The target is the putative mRNA interferase YoeB from Burkholderiaceae, and the sequence used may be one domain of it. Its binding site combines a strand near the N-terminus, the helix that follows, and a neighbouring strand and loop.

Target sequence: MMARGVKFLMPSWRDYHFWRGSDAKIFEKLTGLINECCRSPFKGTGKPERLKHEKAWSRRIDEKNRLVYDVTDELLVVFHCRGHYGDK

Starting binder, a nanobody: QWQLVESGGGLVQAGGSLRLSCTASGFTVSSYVMGWYRQTAGNEREWVAFIAPDGYTIYADSVKGRFTISRDNAKNTVYLQMNSLKPEDTAVYYCAANPKDTVILNGIGAYWGQGTPVTVSS

The predicted pose of the binder on its target:
Amino acid sequence: MMARGVKFLMPSWRDYHFWRGSDAKIFEKLTGLINECCRSPFKGTGKPERLKHEKAWSRRIDEKNRLVYDVTDELLVVFHCRGHYGDK
Amino acid sequence: QWQLVESGGGLVQAGGSLRLSCTASGFTVSSYVMGWYRQTAGNEREWVAFIAPDGYTIYADSVKGRFTISRDNAKNTVYLQMNSLKPEDTAVYYCAANPKDTVILNGIGAYWGQGTPVTVSS
């Protein structure tokens, strides 16, 4: 299995480190989902779901927070990891 | 051509300090998230510290409080001040430029320097 890199946009990077500094349980769940998505981007925990209006996927971190991402052969691209994406 | 040249590595006793330098040509370091990564034999590269264009810095837990990333825009150079060094800090240290407005944690897709080896002896 080839390892994927993890690419953040600047806003998602700041939210990643917000969790790292503020909520250990959310941060542990977030990092676990990211690691899992690097190996198995389309199935696994957190109720993986393709978004209707975006070329992206989501995983549930908790009731209020989602990991929103896309994947290439080499990268997992994190678009959002704090807050609810909504029903868009 | 983009080029990153690291220097400042070497052998140091535990508890000592080193300052790594990374001088760029072909691009402006303040326009990108610049990072230091390190790698030991048989392991993946791990990020150590990042500095964003606006000056925001972030450190890995293992180095927080001991290492400081900084930037001198006039010299187009990024530094890593490494204090209170431990044997587990022994690694090859790489400077890298992340693609514009992004951060790549394991460095796949970043632009890399050649690396500078650091050995911390007890």

Numbering runs sequentially along each chain, without an antibody scheme. All structures and binding changes come from a computer model's assessment of each variant, and none is measured.

At the start, the binder's CDR3 loop lies along the target strand: Asp101, Val103 and Leu105 form backbone hydrogen bonds with target Met10, Phe8 and Val6, respectively. CDR2 covers Trp13 and His17 on the target helix, while binder Asp54 and Asp61 form salt bridges with target Arg14 and Arg20. Each step mutates the running best, initially this design, and only improvements are carried forward.

Problem: What does threonine in place of Ile104 do in CDR3?

Solution: The variant is predicted to bind worse. Ile104 rests against target Lys7, and with the smaller, more polar threonine the binder cannot be placed with confidence. Reduced nonpolar contact may matter in this starting context.

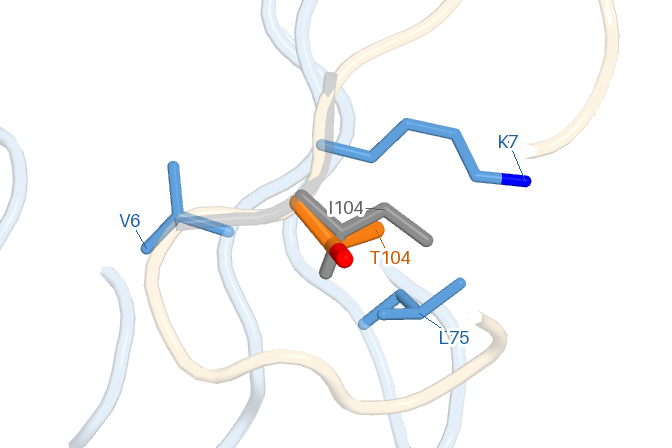
Threonine (orange) in place of Ile104 (gray), with target Val6, Lys7 and Leu75 in blue. Only one of the repeated predictions is pictured each time, with dashes for its possible hydrogen bonds; the description keeps to bonds found in a majority of the models.

Problem: How does glutamate in place of Asp101 fare in CDR3?

Solution: Computed binding goes down. Asp101 bonds to target Met10 through its backbone, and the variant has no reliable pose. Glutamate keeps the charge and adds one carbon, so that backbone bond alone does not explain the loss.

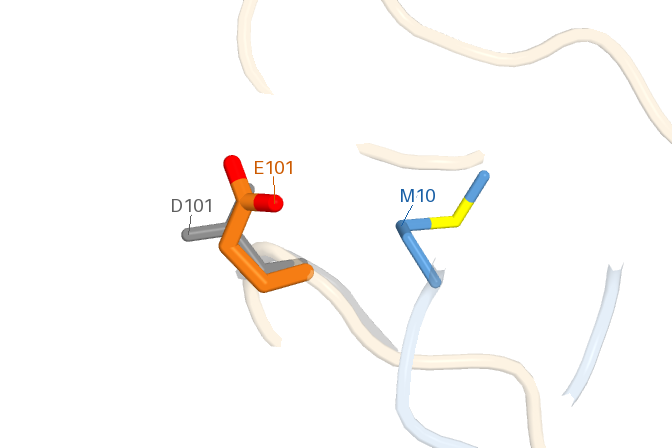
Glutamate in place of Asp101, with target Met10.

Problem: What follows from alanine in place of Tyr56 in CDR2?

Solution: Predicted binding is about the same. The tyrosine only grazes target Arg14 and alanine makes no lasting contact, so the ring seems dispensable.

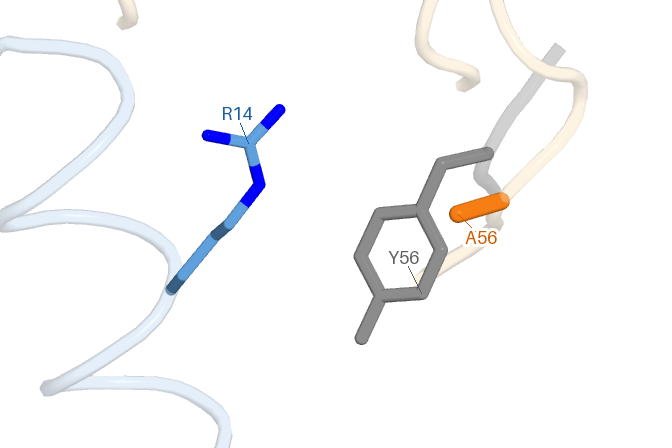
Alanine in place of Tyr56, with target Arg14.

Problem: What about valine in place of Ile108 in CDR3?

Solution: Computed binding holds level. Isoleucine brushes target Ala3, Arg4, Gly5, Glu74 and Leu75, while the shorter valine settles against Leu75. Either nonpolar side chain appears adequate.

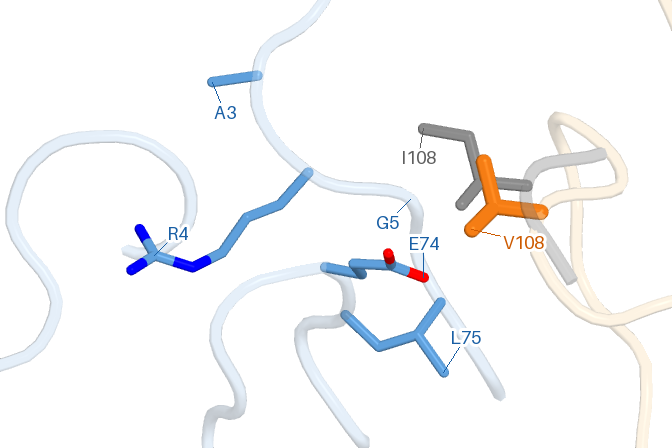
Valine in place of Ile108, with target Ala3 to Gly5, Glu74 and Leu75.

Problem: What happens with arginine in place of Val103 in CDR3?

Solution: A weaker binder is expected. Valine pairs with the backbone of target Phe8 and touches Trp13, whereas the variant's placement is uncertain. A long, charged side chain probably suits these aromatic surroundings poorly.

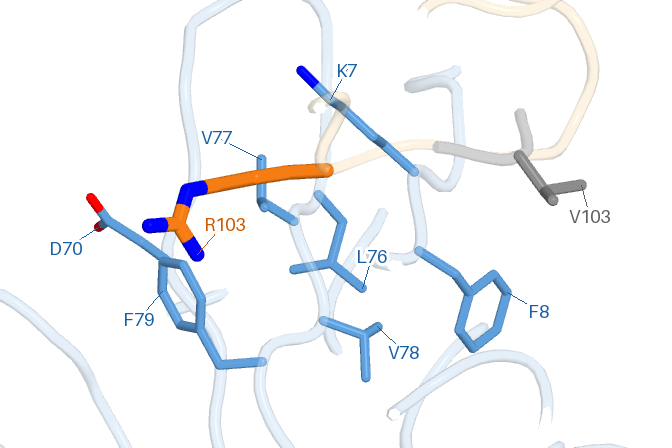
Arginine in place of Val103, overlaid on the earlier pose, with target residues including Lys7, Phe8 and Val77.

Problem: What comes of aspartate in place of Ala52 and phenylalanine in place of Ile58 in CDR2, plus threonine in place of Ile104?

Solution: The predicted gain is large, and this becomes the running best. Ala52 hardly reaches target Met10, but Asp52 lies against it and forms a salt bridge with target Arg14. Phe58 keeps the contacts with target Trp13 and His17, offering their rings a broader, aromatic face. Thr104, unfavourable alone earlier, still meets target Lys7. Elsewhere, binder Trp47 gains contact with target Trp13, and binder Asn106 loses a hydrogen bond to target Arg4. This step alone cannot divide the credit.

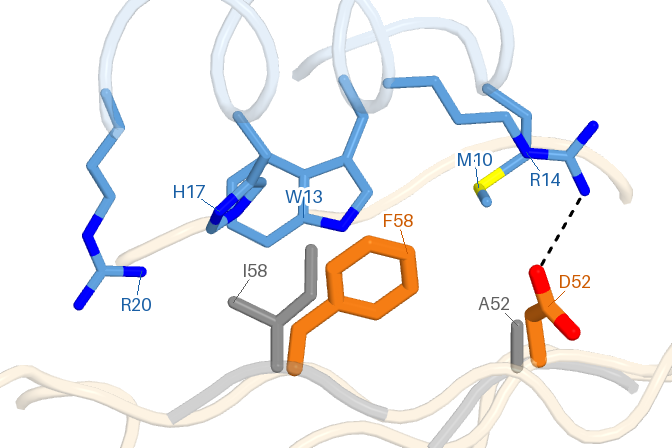
Phenylalanine in place of Ile58 and aspartate in place of Ala52, with target Met10, Trp13, Arg14 and His17.

Problem: What does leucine in place of Phe50 do in CDR2?

Solution: Predicted binding hardly moves, so Phe50 stays. Both residues sit against target Trp13, suggesting that nonpolar bulk is enough here without a ring.

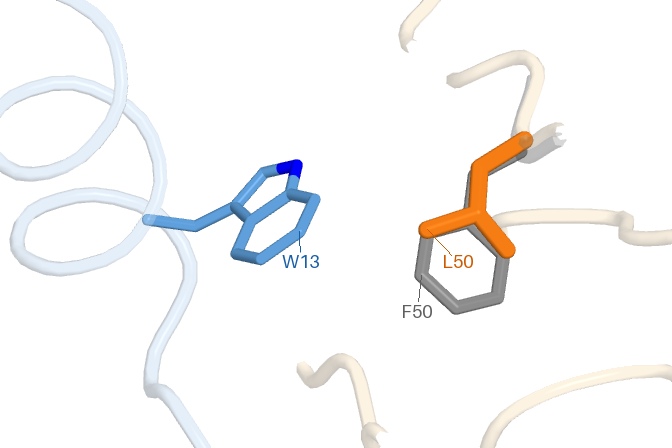
Leucine in place of Phe50, with target Trp13.

Problem: How does phenylalanine in place of Thr102 fare in CDR3?

Solution: It is predicted to bind better and becomes the running best. Threonine contacts target Lys7, while the ring also reaches Leu9, plausibly burying more of the strand. The gain comes although binder Lys64 now lies near the similarly charged target Arg20.

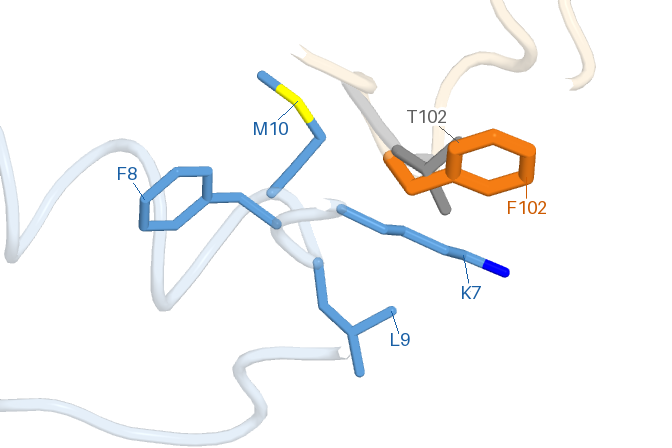
Phenylalanine in place of Thr102, with target Lys7 to Met10.

Problem: What follows from methionine in place of Phe58, valine in place of Phe102 and threonine in place of Asn106?

Solution: Computed binding drops sharply, and no dependable pose emerges. The binder gives up one ring against target Trp13 and His17 and another against Lys7 and Leu9. Asn106 in CDR3 only skims target Gly5 and Leu75, so the rings are likelier causes, though neither is isolated.

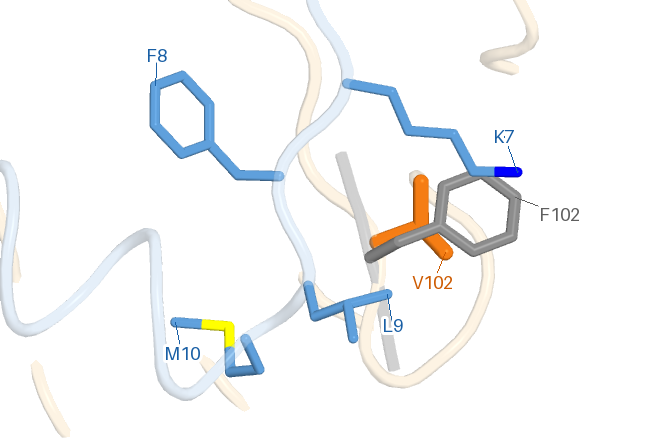
Valine in place of Phe102, with target Lys7 to Met10.

Problem: What about leucine in place of Phe58, arginine in place of Tyr59 and glutamine in place of Asp101?

Solution: This is expected to be a much weaker binder. The original residues contact target Trp13 and His17, Arg20, and Met10, respectively, and the new contacts are uncertain. Arginine might repel target Arg20, but any of the mutations could contribute.

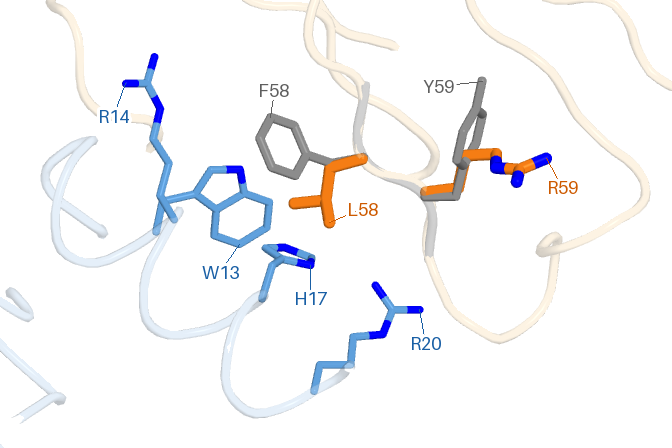
Leucine in place of Phe58 and arginine in place of Tyr59, overlaid on the earlier pose, with target Trp13, His17 and Arg20.

Problem: What happens with alanine in place of Asp52, threonine in place of Phe102 and isoleucine in place of Thr104?

Solution: Computed binding is about unchanged, and the running best stands. Position 52 loses its salt bridge to target Arg14, 102 loses target Leu9, and 104 keeps target Lys7. Perhaps in compensation, binder Phe58, Val103 and Ile108 gain packing against target Met10, Phe8 and Glu74, and binder Lys64 is no longer near target Arg20. This variant differs from the start only by Phe58, which points to that ring as a major source of the predicted improvement.

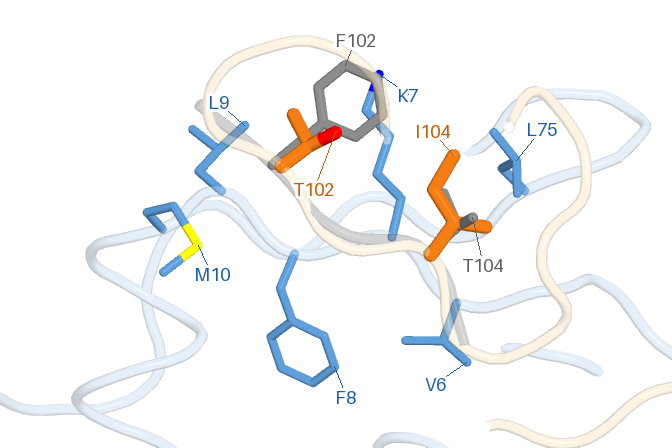
Threonine in place of Phe102 and isoleucine in place of Thr104, with target Val6 to Met10 and Leu75.

Problem: What does isoleucine in place of Leu105 do in CDR3?

Solution: The predicted loss is large. Both isomers bond to the backbone of target Val6 and nestle against Val6, Phe8 and Trp13, so the contacts do not explain it. Branching closer to the backbone may spoil the fit.

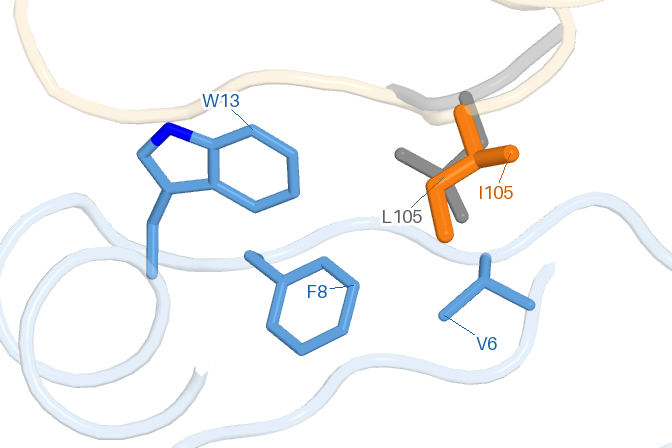
Isoleucine in place of Leu105, with target Val6, Phe8 and Trp13.

Problem: What comes of valine in place of Asp101, tyrosine in place of Phe102 and tyrosine in place of Asn106?

Solution: The variant is predicted to bind far worse and cannot be positioned reliably. The mutations affect the backbone partner of target Met10, the ring over target Lys7 and Leu9, and a light contact with target Gly5 and Leu75. Their effects cannot be separated.

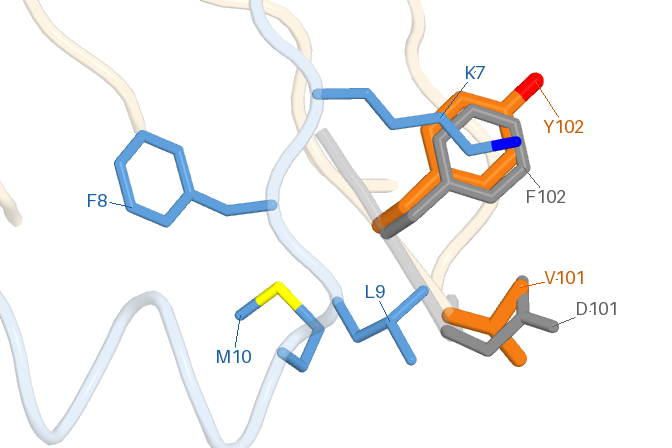
Tyrosine in place of Phe102 and valine in place of Asp101, with target Lys7 to Met10.

Problem: How does isoleucine in place of Phe102 fare?

Solution: Computed binding falls steeply. Isoleucine keeps target Lys7 but misses Leu9, although binder Val103 gains packing against target Phe8. Threonine also misses Leu9 and is better tolerated, so shorter reach can be only part of the reason.

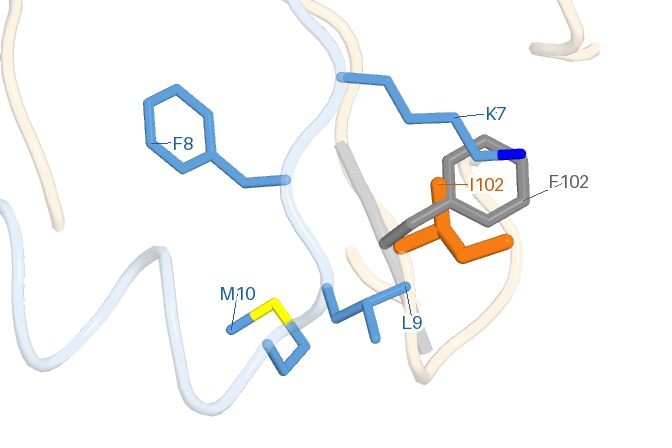
Isoleucine in place of Phe102, with target Lys7 to Met10.

Problem: What follows from tryptophan in place of Asp52?

Solution: A much weaker binder is expected. The charge that pairs with target Arg14 disappears, and no trustworthy pose is found. Since alanine is tolerated here in other variants, crowding seems a likelier cause than the missing charge.

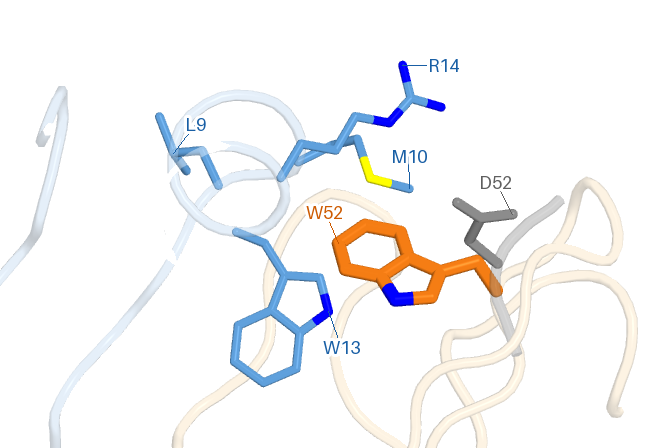
Tryptophan in place of Asp52, with target Leu9, Met10, Trp13 and Arg14.

Problem: What about phenylalanine in place of Thr104?

Solution: It brings a large predicted loss. Threonine lies against target Lys7, whereas the variant's contacts are unresolved. Threonine and isoleucine both fit here, so the ring may be too bulky.

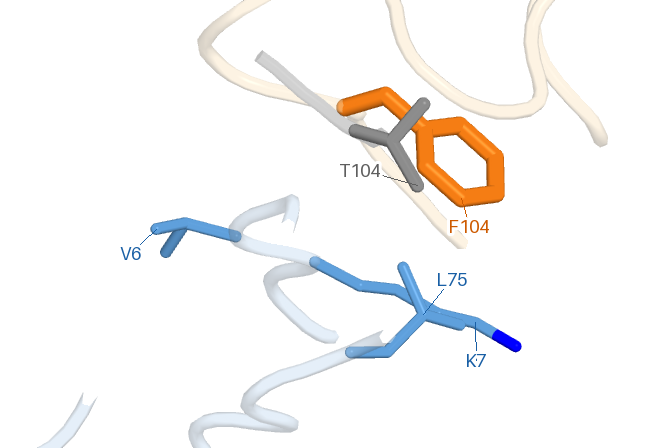
Phenylalanine in place of Thr104, with target Val6, Lys7 and Leu75.

Problem: What happens with aspartate in place of Gly109 in CDR3?

Solution: Computed binding goes up, making this the running best. Glycine has no stable target contact, while aspartate forms a salt bridge with target Lys7, and binder Ile108 gains contact with target Glu74. The carboxylate probably complements a lysine already flanked by binder Phe102 and Thr104.

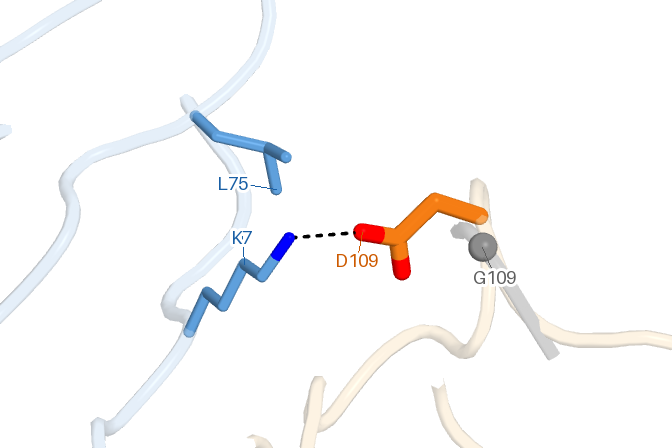
Aspartate in place of Gly109, with target Lys7 and Leu75.

The overall best carries Asp52, Phe58, Phe102, Thr104 and Asp109. It is predicted to bind far better than the start, with a confidently modelled interface.

Final sequence: QWQLVESGGGLVQAGGSLRLSCTASGFTVSSYVMGWYRQTAGNEREWVAFIDPDGYTFYADSVKGRFTISRDNAKNTVYLQMNSLKPEDTAVYYCAANPKDFVTLNGIDAYWGQGTPVTVSS

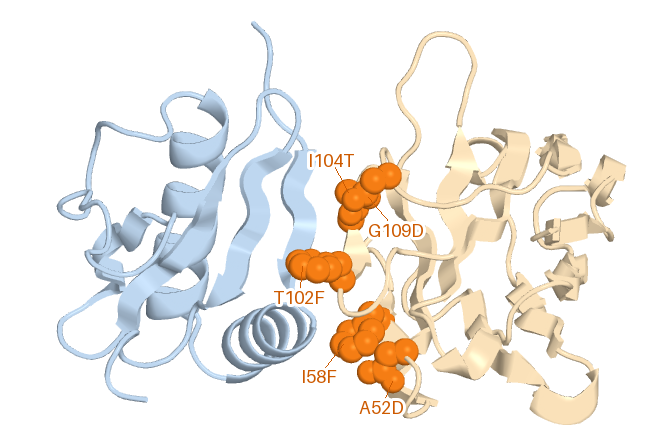
The final complex, with the target pale blue, the binder pale orange and side chains that differ from the start as orange spheres.

Against this target, the predictions favor a CDR3 that pairs with the target strand through Asp101, Val103 and Leu105, with phenylalanine at 102 reaching target Leu9. At the helix they favor phenylalanine at 58 against target Trp13 and His17, supported by a nonpolar residue at 50. Acidic residues at binder positions 54, 61 and 109 meet target Arg14, Arg20 and Lys7. The case for Asp52 is less clear, as its salt bridge is not among the final contacts.

The predictions argue against bulky rings at 52 or 104, arginine at 103 and isoleucine at 102. Along the paired strand, even conservative mutations such as glutamate at 101 or isoleucine at 105 lower computed binding.